# Mutations of a minibinder against a Bacillota spore coat protein

A phenylalanine, the only aromatic residue of the site, lay among leucines on a mostly helical face of the target, a spore coat protein from Bacillota. The binder was an 86-residue minibinder. All structures and binding outcomes below were computed, and none was measured.

Target sequence: MHNITLRELMDLEAHLRLEGTNITTFNHYSRECQDPQLKSFCQDMSQRRMQAFQMLANNLSGSNYQ

Starting binder: LSDRIVVHLVRILLVILEIKFKIGMDDPAKILKIVQSIASRVKENAKNPKEGERVAKRIRKAAAKFAENPDDLKGLIEDIRDIAND

In silico complex, binder last:
């Protein structure tokens, strides 16, 4: 994140909050849905959103994409 | 806090830590790396260098405290929240 602008920081903050909400929402639905296929989809989506969040957080640490 | 770059960097750190707390704490070493990286970015990117240095020092103090008690992510979150609300 070299030469970061205020707008980029505000957008990143909003994106991180959205991913956190997505994780929580899909976790909630994975517990509440009675349809097994929808339940499995919500579990998969929660896991995918956790992975996306982790990649964003790792980019802020300055870690290589290895 | 009057430096908007600093404000949003501290808020980004706070959001990351709060989410990690909610979904389960990751490796404490990875958490420390993120906290230290944000402290460096605050120092490097602040529009007001004096405010940036002061905030970066506060973040690094919070990191040192967490390193001595790495099970206390909630304490780290509260320390960073205090900085954000200052």
């Amino acid at each position: 994140m070299h030469n970061i602008t205020l707008r980029e920081l505000m957008d990143l903050e909003a994106h991180l909050r959205l991913e956190g909400t997505n994780i929580t929402t899909f976790n909630h639905y994975s517990r509440e849905c009675q349809d097994p296929q929808l339940k499995s989809f919500c579990q998969d989506m929660s896991q995918r959103r956790m992975q996306a969040f982790q990649m964003l957080a790792n980019n802020l640490s300055g870690s290589n994409y290895q | 806090l009057s430096d908007r770059i600093v404000v949003h960097l501290v808020r980004i750190l706070l959001v990351i830590l709060e989410i990690k707390f909610k979904i389960g704490m990751d490796d404490p070493a990875k958490i420390l790396k993120i906290v230290q990286s944000i402290a460096s970015r605050v120092k490097e990117n602040a529009k007001n260098p004096k405010e940036g240095e002061r905030v970066a020092k506060r973040i690094r103090k919070a990191a040192a405290k967490f390193a001595e008690n790495p099970d206390d992510l909630k304490g780290l979150i509260e320390d960073i929240r205090d900085i954000a609300n200052d």

In the starting model, binder helix 1 ran from target L6 and L9, past E13, L16 and R17, to F53 and M50. Helix 2 met target A57, L60 and S61. Each candidate was made from, and compared with, the best design so far, called the template.

1. I to L at position 5, with K to R at position 43, was a predicted winner for binding. In helix 1, I5 had touched target L6 and L9, whereas L5 kept only L6. Position 43, in helix 2, made no steady contact with either side chain. Binder R11 gained a salt bridge to target E13, although it also approached the like-charged R17. The bridge may have helped, but neither mutation was tested alone. Both entered the template.

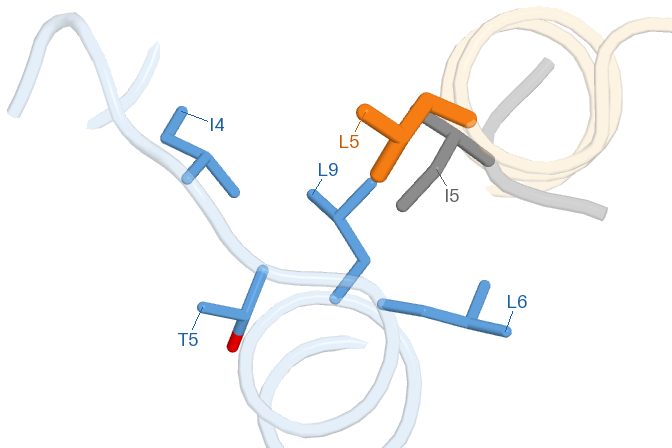
I to L at position 5 beside target L6 and L9, with the old side chain gray, the new one orange and target residues blue. Only one of the repeated predictions is pictured each time, with dashes for its possible hydrogen bonds; the text follows the consensus of the predictions, so the two can differ.

2. With I to K at position 16 and E to Q at position 44, engagement of the target was predicted to be severely impaired. No reliable complex emerged. Binder I16 had rested on target L16 and A57, while E44 had no steady contact. Placing a charge against that nonpolar patch was the likelier cause.

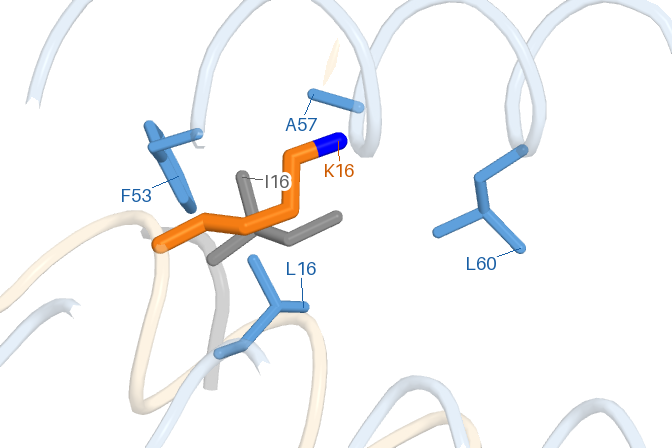
I to K at position 16, with target L16, F53, A57 and L60.

3. The candidate carrying R to F at position 4, R to M at position 11, R to W at position 41 and N to F at position 45 showed reduced binding in the model. Binder F4 still met target L6, and F45 reached target H2, N3 and I4. However, M11 could not form the salt bridge to target E13, and W41 lost the arginine's hydrogen bonds to the backbone of target N59 and L60. The added nonpolar contact apparently did not repay these losses.

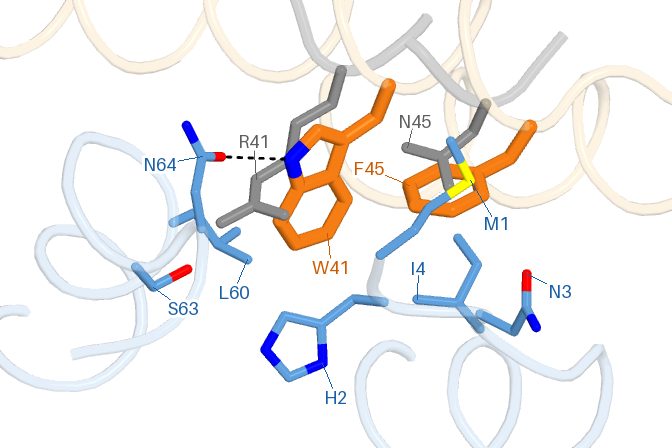
R to W at position 41 and N to F at position 45, with target H2, N3, I4 and L60.

4. R to I at position 4 and R to F at position 11 yielded a far looser predicted binder. Its placement was too uncertain to assign contacts. Binder R4 had lain against target L6, and R11 had paired with target E13. A phenyl ring cannot complement a carboxylate as arginine does, which may have contributed.

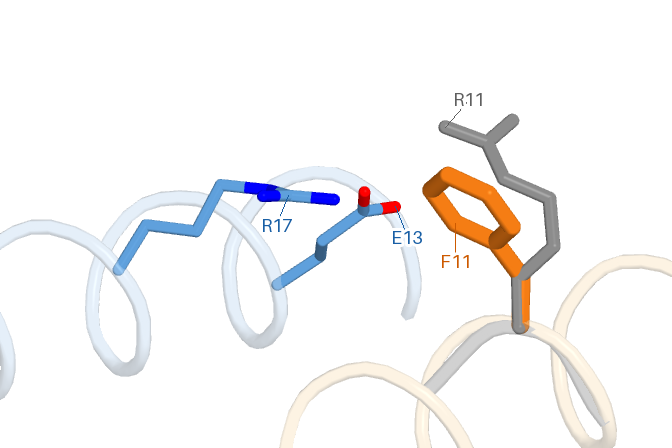
R to F at position 11, overlaid on the template's pose, with target E13 and R17.

5. The computed effect of R to V at position 11 and M to R at position 25 was strongly unfavorable. Again, no credible pose was found. Valine removed the charge that paired with target E13, while arginine replaced a loop methionine that had lain on target F53. Either loss could have been responsible.

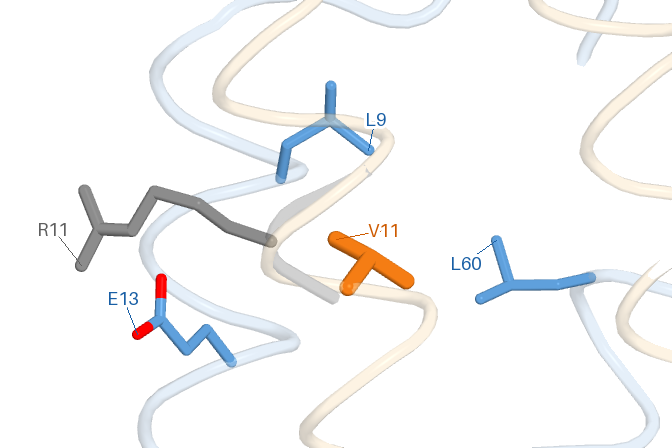
R to V at position 11, overlaid on the template's pose, with target L9, E13 and L60.

6. After S to R at position 37 and N to V at position 45, binding was expected to decrease. Binder R37 kept the serine's contact with target S61 and reached S63, while V45 gave up a marginal contact with target I4. The unchanged binder R41 lost its hold on target L60 and its backbone hydrogen bonds, possibly displaced by the new arginine one helical turn away.

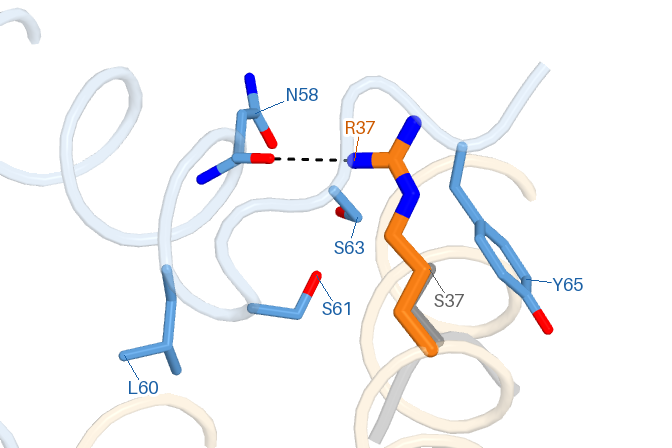
S to R at position 37, with target L60, S61 and S63.

7. H to A at position 8 ranked as a predicted winner. The histidine had touched target L6, L9 and M10, whereas alanine touched only L9. Binder I12 meanwhile regained a contact with target L12. The smaller side chain may have let helix 1 settle more closely against the leucines. A8 was carried forward.

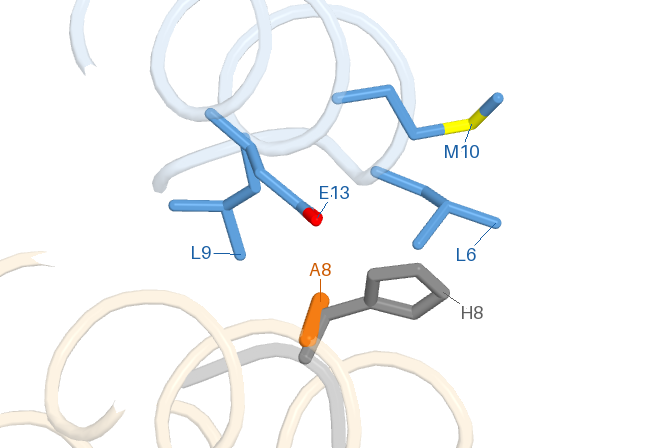
H to A at position 8, with target L6, L9, M10 and E13.

8. When the binder took on V to K at position 15, its modelled engagement was greatly impaired. Valine had sat against target E13 and R17. Lysine lost that packing and brought its positive charge near R17 without pairing with E13, so repulsion was a plausible explanation.

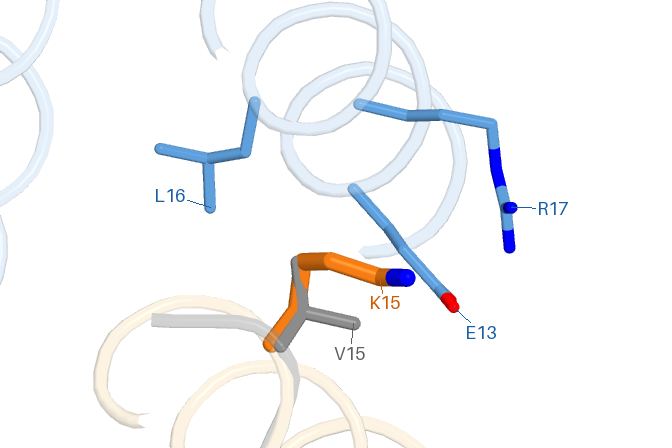
V to K at position 15, with target E13, L16 and R17.

9. The candidate with R to A at position 41 and N to V at position 45 showed weaker predicted binding. Binder R41 had covered target I4 and L60 and hydrogen-bonded to the backbone of N59 and L60; alanine made no steady contact. Binder N45 had bonded to the backbone of target I4, which valine only grazed. Both mutations thus removed polar links from helix 2.

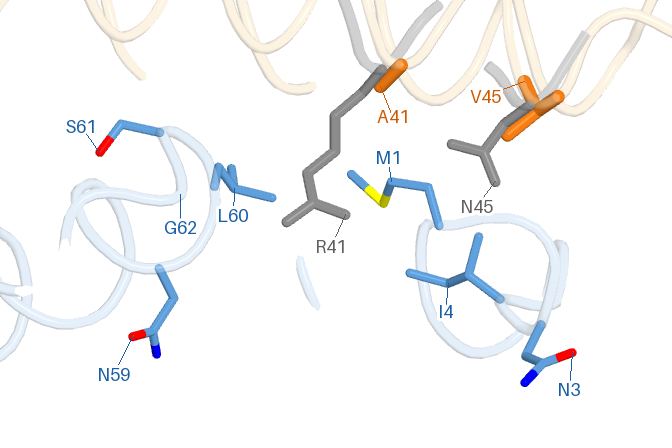
R to A at position 41 and N to V at position 45, with target I4, N59 and L60.

10. L to I at position 5, I to H at position 12, K to F at position 20 and M to E at position 25 gave a much looser binder by prediction. The complex could not be modelled with confidence. Binder I12 had nestled among target L9, L12, E13 and L60, a largely nonpolar site that probably suited histidine poorly. Binder L5 had touched target T5 and L6, and K20 and M25 had both met target F53, so the cause remained unassigned.

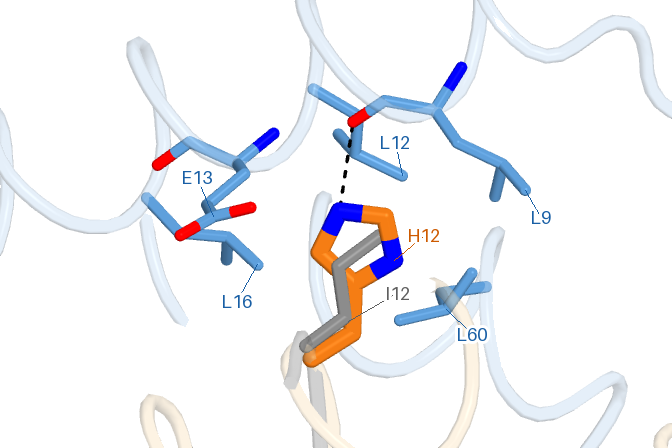
I to H at position 12, with target L9, L12, E13 and L60.

11. The predicted effect of R to I at position 41 was unfavorable. Isoleucine still touched target L60 but lost target I4 and the backbone hydrogen bonds. This isolated mutation suggested that nonpolar contact with L60 alone was insufficient.

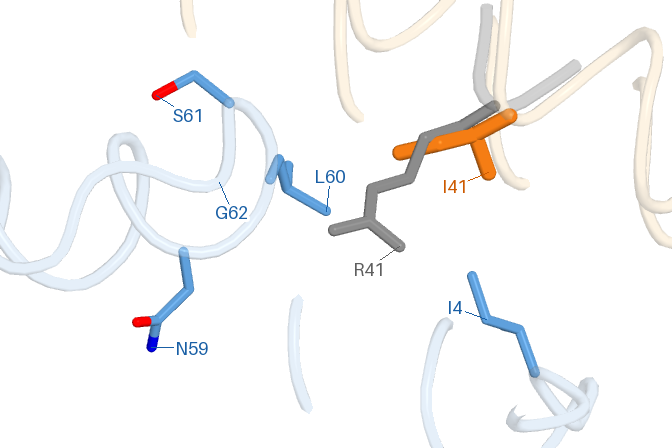
R to I at position 41, with target I4, N59 and L60.

12. With R to I at position 4, I to V at position 34, I to K at position 38 and N to S at position 45, binding was expected to fall sharply. No dependable pose remained. The original residues had contacted target L6, S61, L60 and I4, respectively. Lysine at position 38 was a reasonable suspect, since it put a charge where isoleucine had met a leucine.

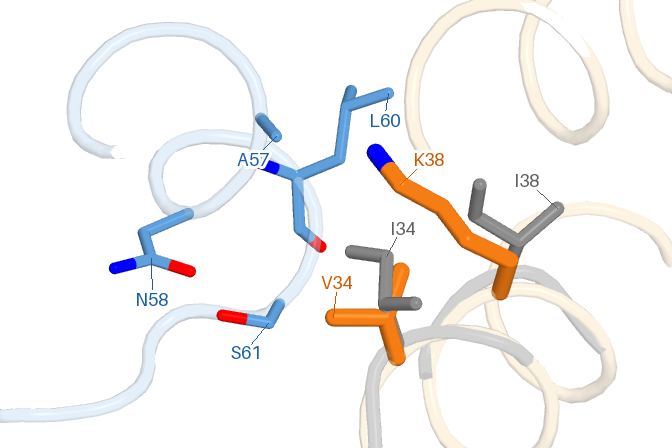
I to V at position 34 and I to K at position 38, overlaid on the template's pose, with target A57, L60 and S61.

13. L to V at position 9, V to A at position 15, R to I at position 41 and N to S at position 45 made a predicted loser. Binder V9 kept target L9, and A15 kept target R17 but not E13. Positions 41 and 45 lost their hydrogen bonds to the target backbone. A new salt bridge from binder E18 to target R17 evidently did not compensate.

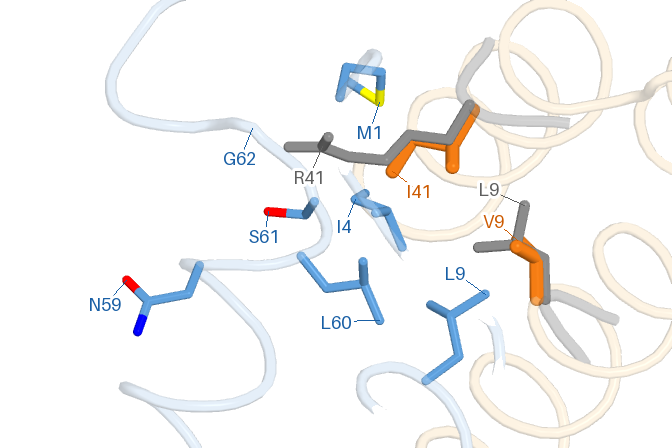
R to I at position 41 and L to V at position 9, with target I4, L9 and L60.

14. On adopting I to V at position 23 and M to A at position 25, the binder was predicted to engage less well. At the end of helix 1, V23 retained target I23 and added M50. Binder A25, however, lost the methionine's contacts with target F53 and Q54, which may have outweighed the gain.

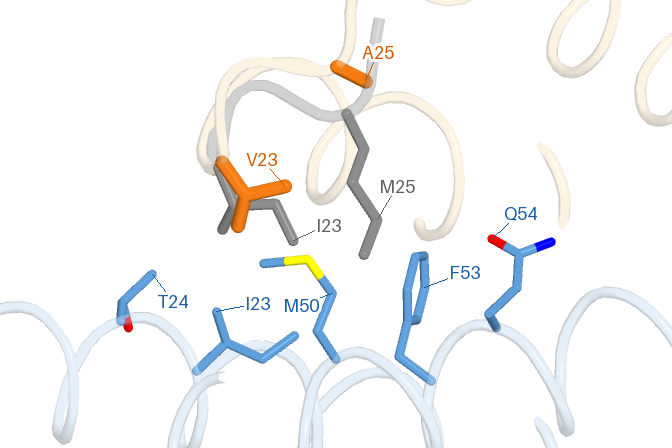
I to V at position 23 and M to A at position 25, with target I23, M50, F53 and Q54.

15. The candidate combining L to K at position 9, I to L at position 12, I to M at position 34 and R to Q at position 41 showed reduced computed binding. Binder K9 only brushed target L9, and binder L12 lost target L9 and L12. M34 kept target S61, but Q41, though polar, made no backbone hydrogen bond. Thinner packing on the leucines and the missing bonds could both have mattered.

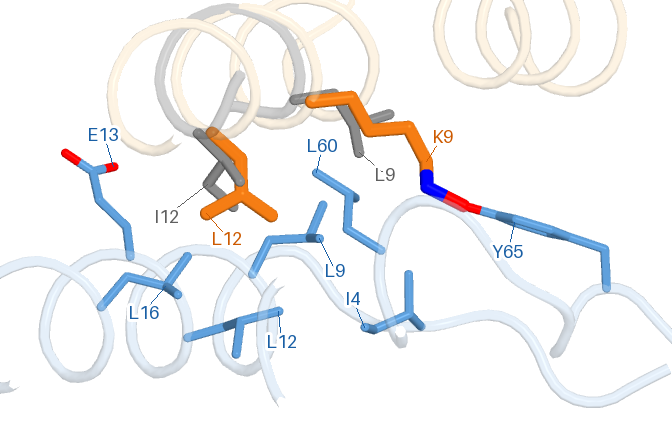
I to L at position 12 and L to K at position 9, with target L9, L12, E13 and L60.

16. I to L at position 16 and M to V at position 25 produced a far looser binder in the model. The new leucine kept target L16 and A57 and added F53 and L60, while V25 lost target F53 and Q54. Loss of the methionine may have contributed, but the contacts did not explain so large a decline.

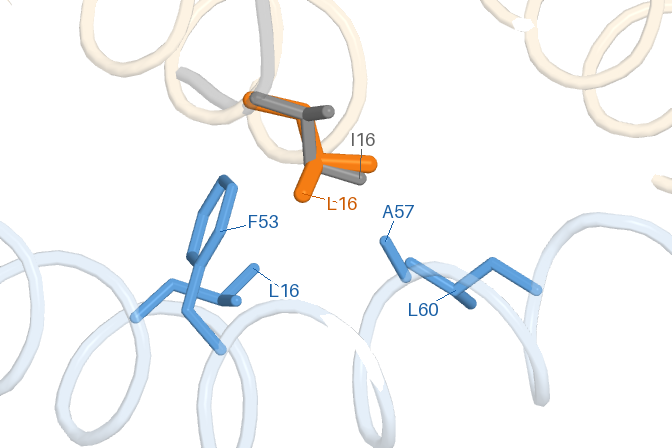
I to L at position 16, with target L16, F53, A57 and L60.

17. The modelled effect of I to T at position 19, K to Y at position 20, K to R at position 22 and R to H at position 41 was favorable. Binder T19 and Y20 both lay against target F53, which I16 now also reached as M25 left it. T19 lost target G20, and R22 loosened the contact with target T24. Binder H41 kept target I4, L60 and the hydrogen bond to the L60 backbone, unlike earlier replacements there. Tyrosine may have offered F53 a good aromatic partner, although no mutation could be credited alone. All four joined the template.

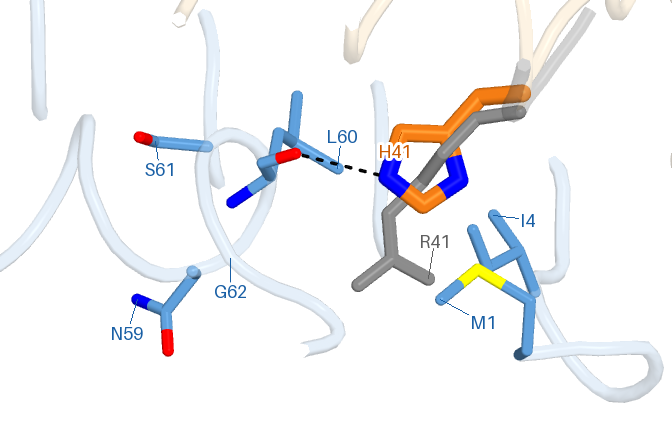
R to H at position 41, with target I4, N59 and L60.

18. Following R to K at position 4, I to K at position 12, K to R at position 30 and I to L at position 38, predicted binding dropped steeply. The binder shifted on the target. K12 left the leucine cluster and formed a salt bridge with target E13, while binder R11 lost its own. Binder K4 lost target L6, R30 moved from target Q54 to A57 and N58, and L38 moved from target L60 to L9. The new polar bonds seemingly could not replace the packing of I12.

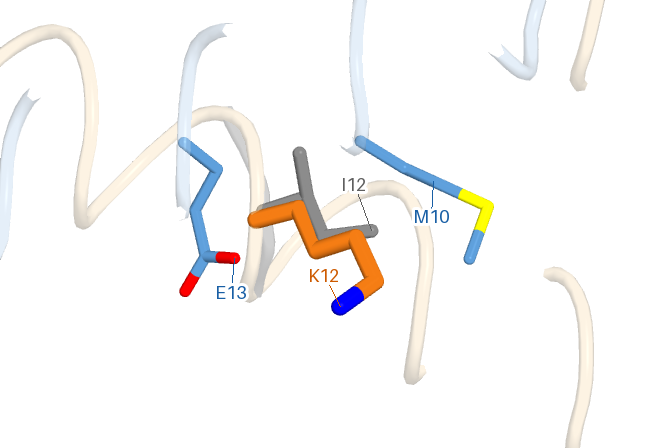
I to K at position 12, with the old binder overlaid on the new pose and target M10 and E13 shown.

Candidate 17 was the best design overall, with a confidently modelled interface and far better predicted binding than the start. It carried the mutations from candidates 1, 7 and 17.

Final binder: LSDRLVVALVRILLVILETYFRIGMDDPAKILKIVQSIASHVRENAKNPKEGERVAKRIRKAAAKFAENPDDLKGLIEDIRDIAND

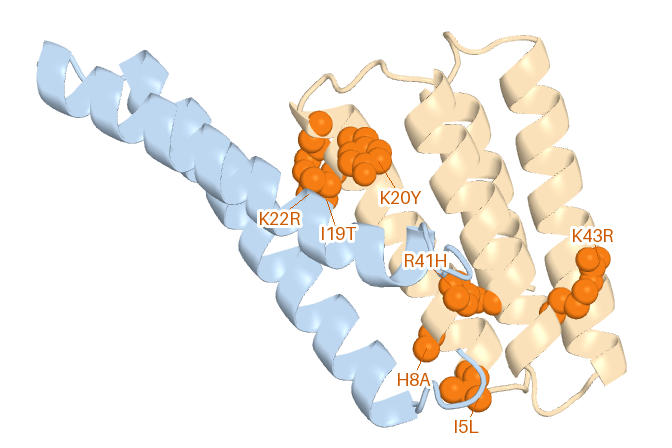
The final complex, with the target pale blue, the binder pale orange and side chains that differ from the start as orange spheres.

The predictions favored a nonpolar core on helix 1: binder L9 and I12 against target L9, with I12 also reaching L12 and L60, and I16 against target L16, F53 and A57. Alanine was preferred to histidine at position 8. Target F53 accommodated binder T19 and Y20, while target E13 was paired with R11. On helix 2, the models favored I34 and I38 against target L60, serine at position 37, and arginine or histidine at position 41, hydrogen-bonded to the L60 backbone.

The clearest changes to avoid were lysine at position 15, beside target R17, and isoleucine at position 41. Candidates that put lysine at positions 9, 12, 16 or 38, or replaced R4, R11, M25 or N45, also had weaker predicted binding, although those mutations always came with others.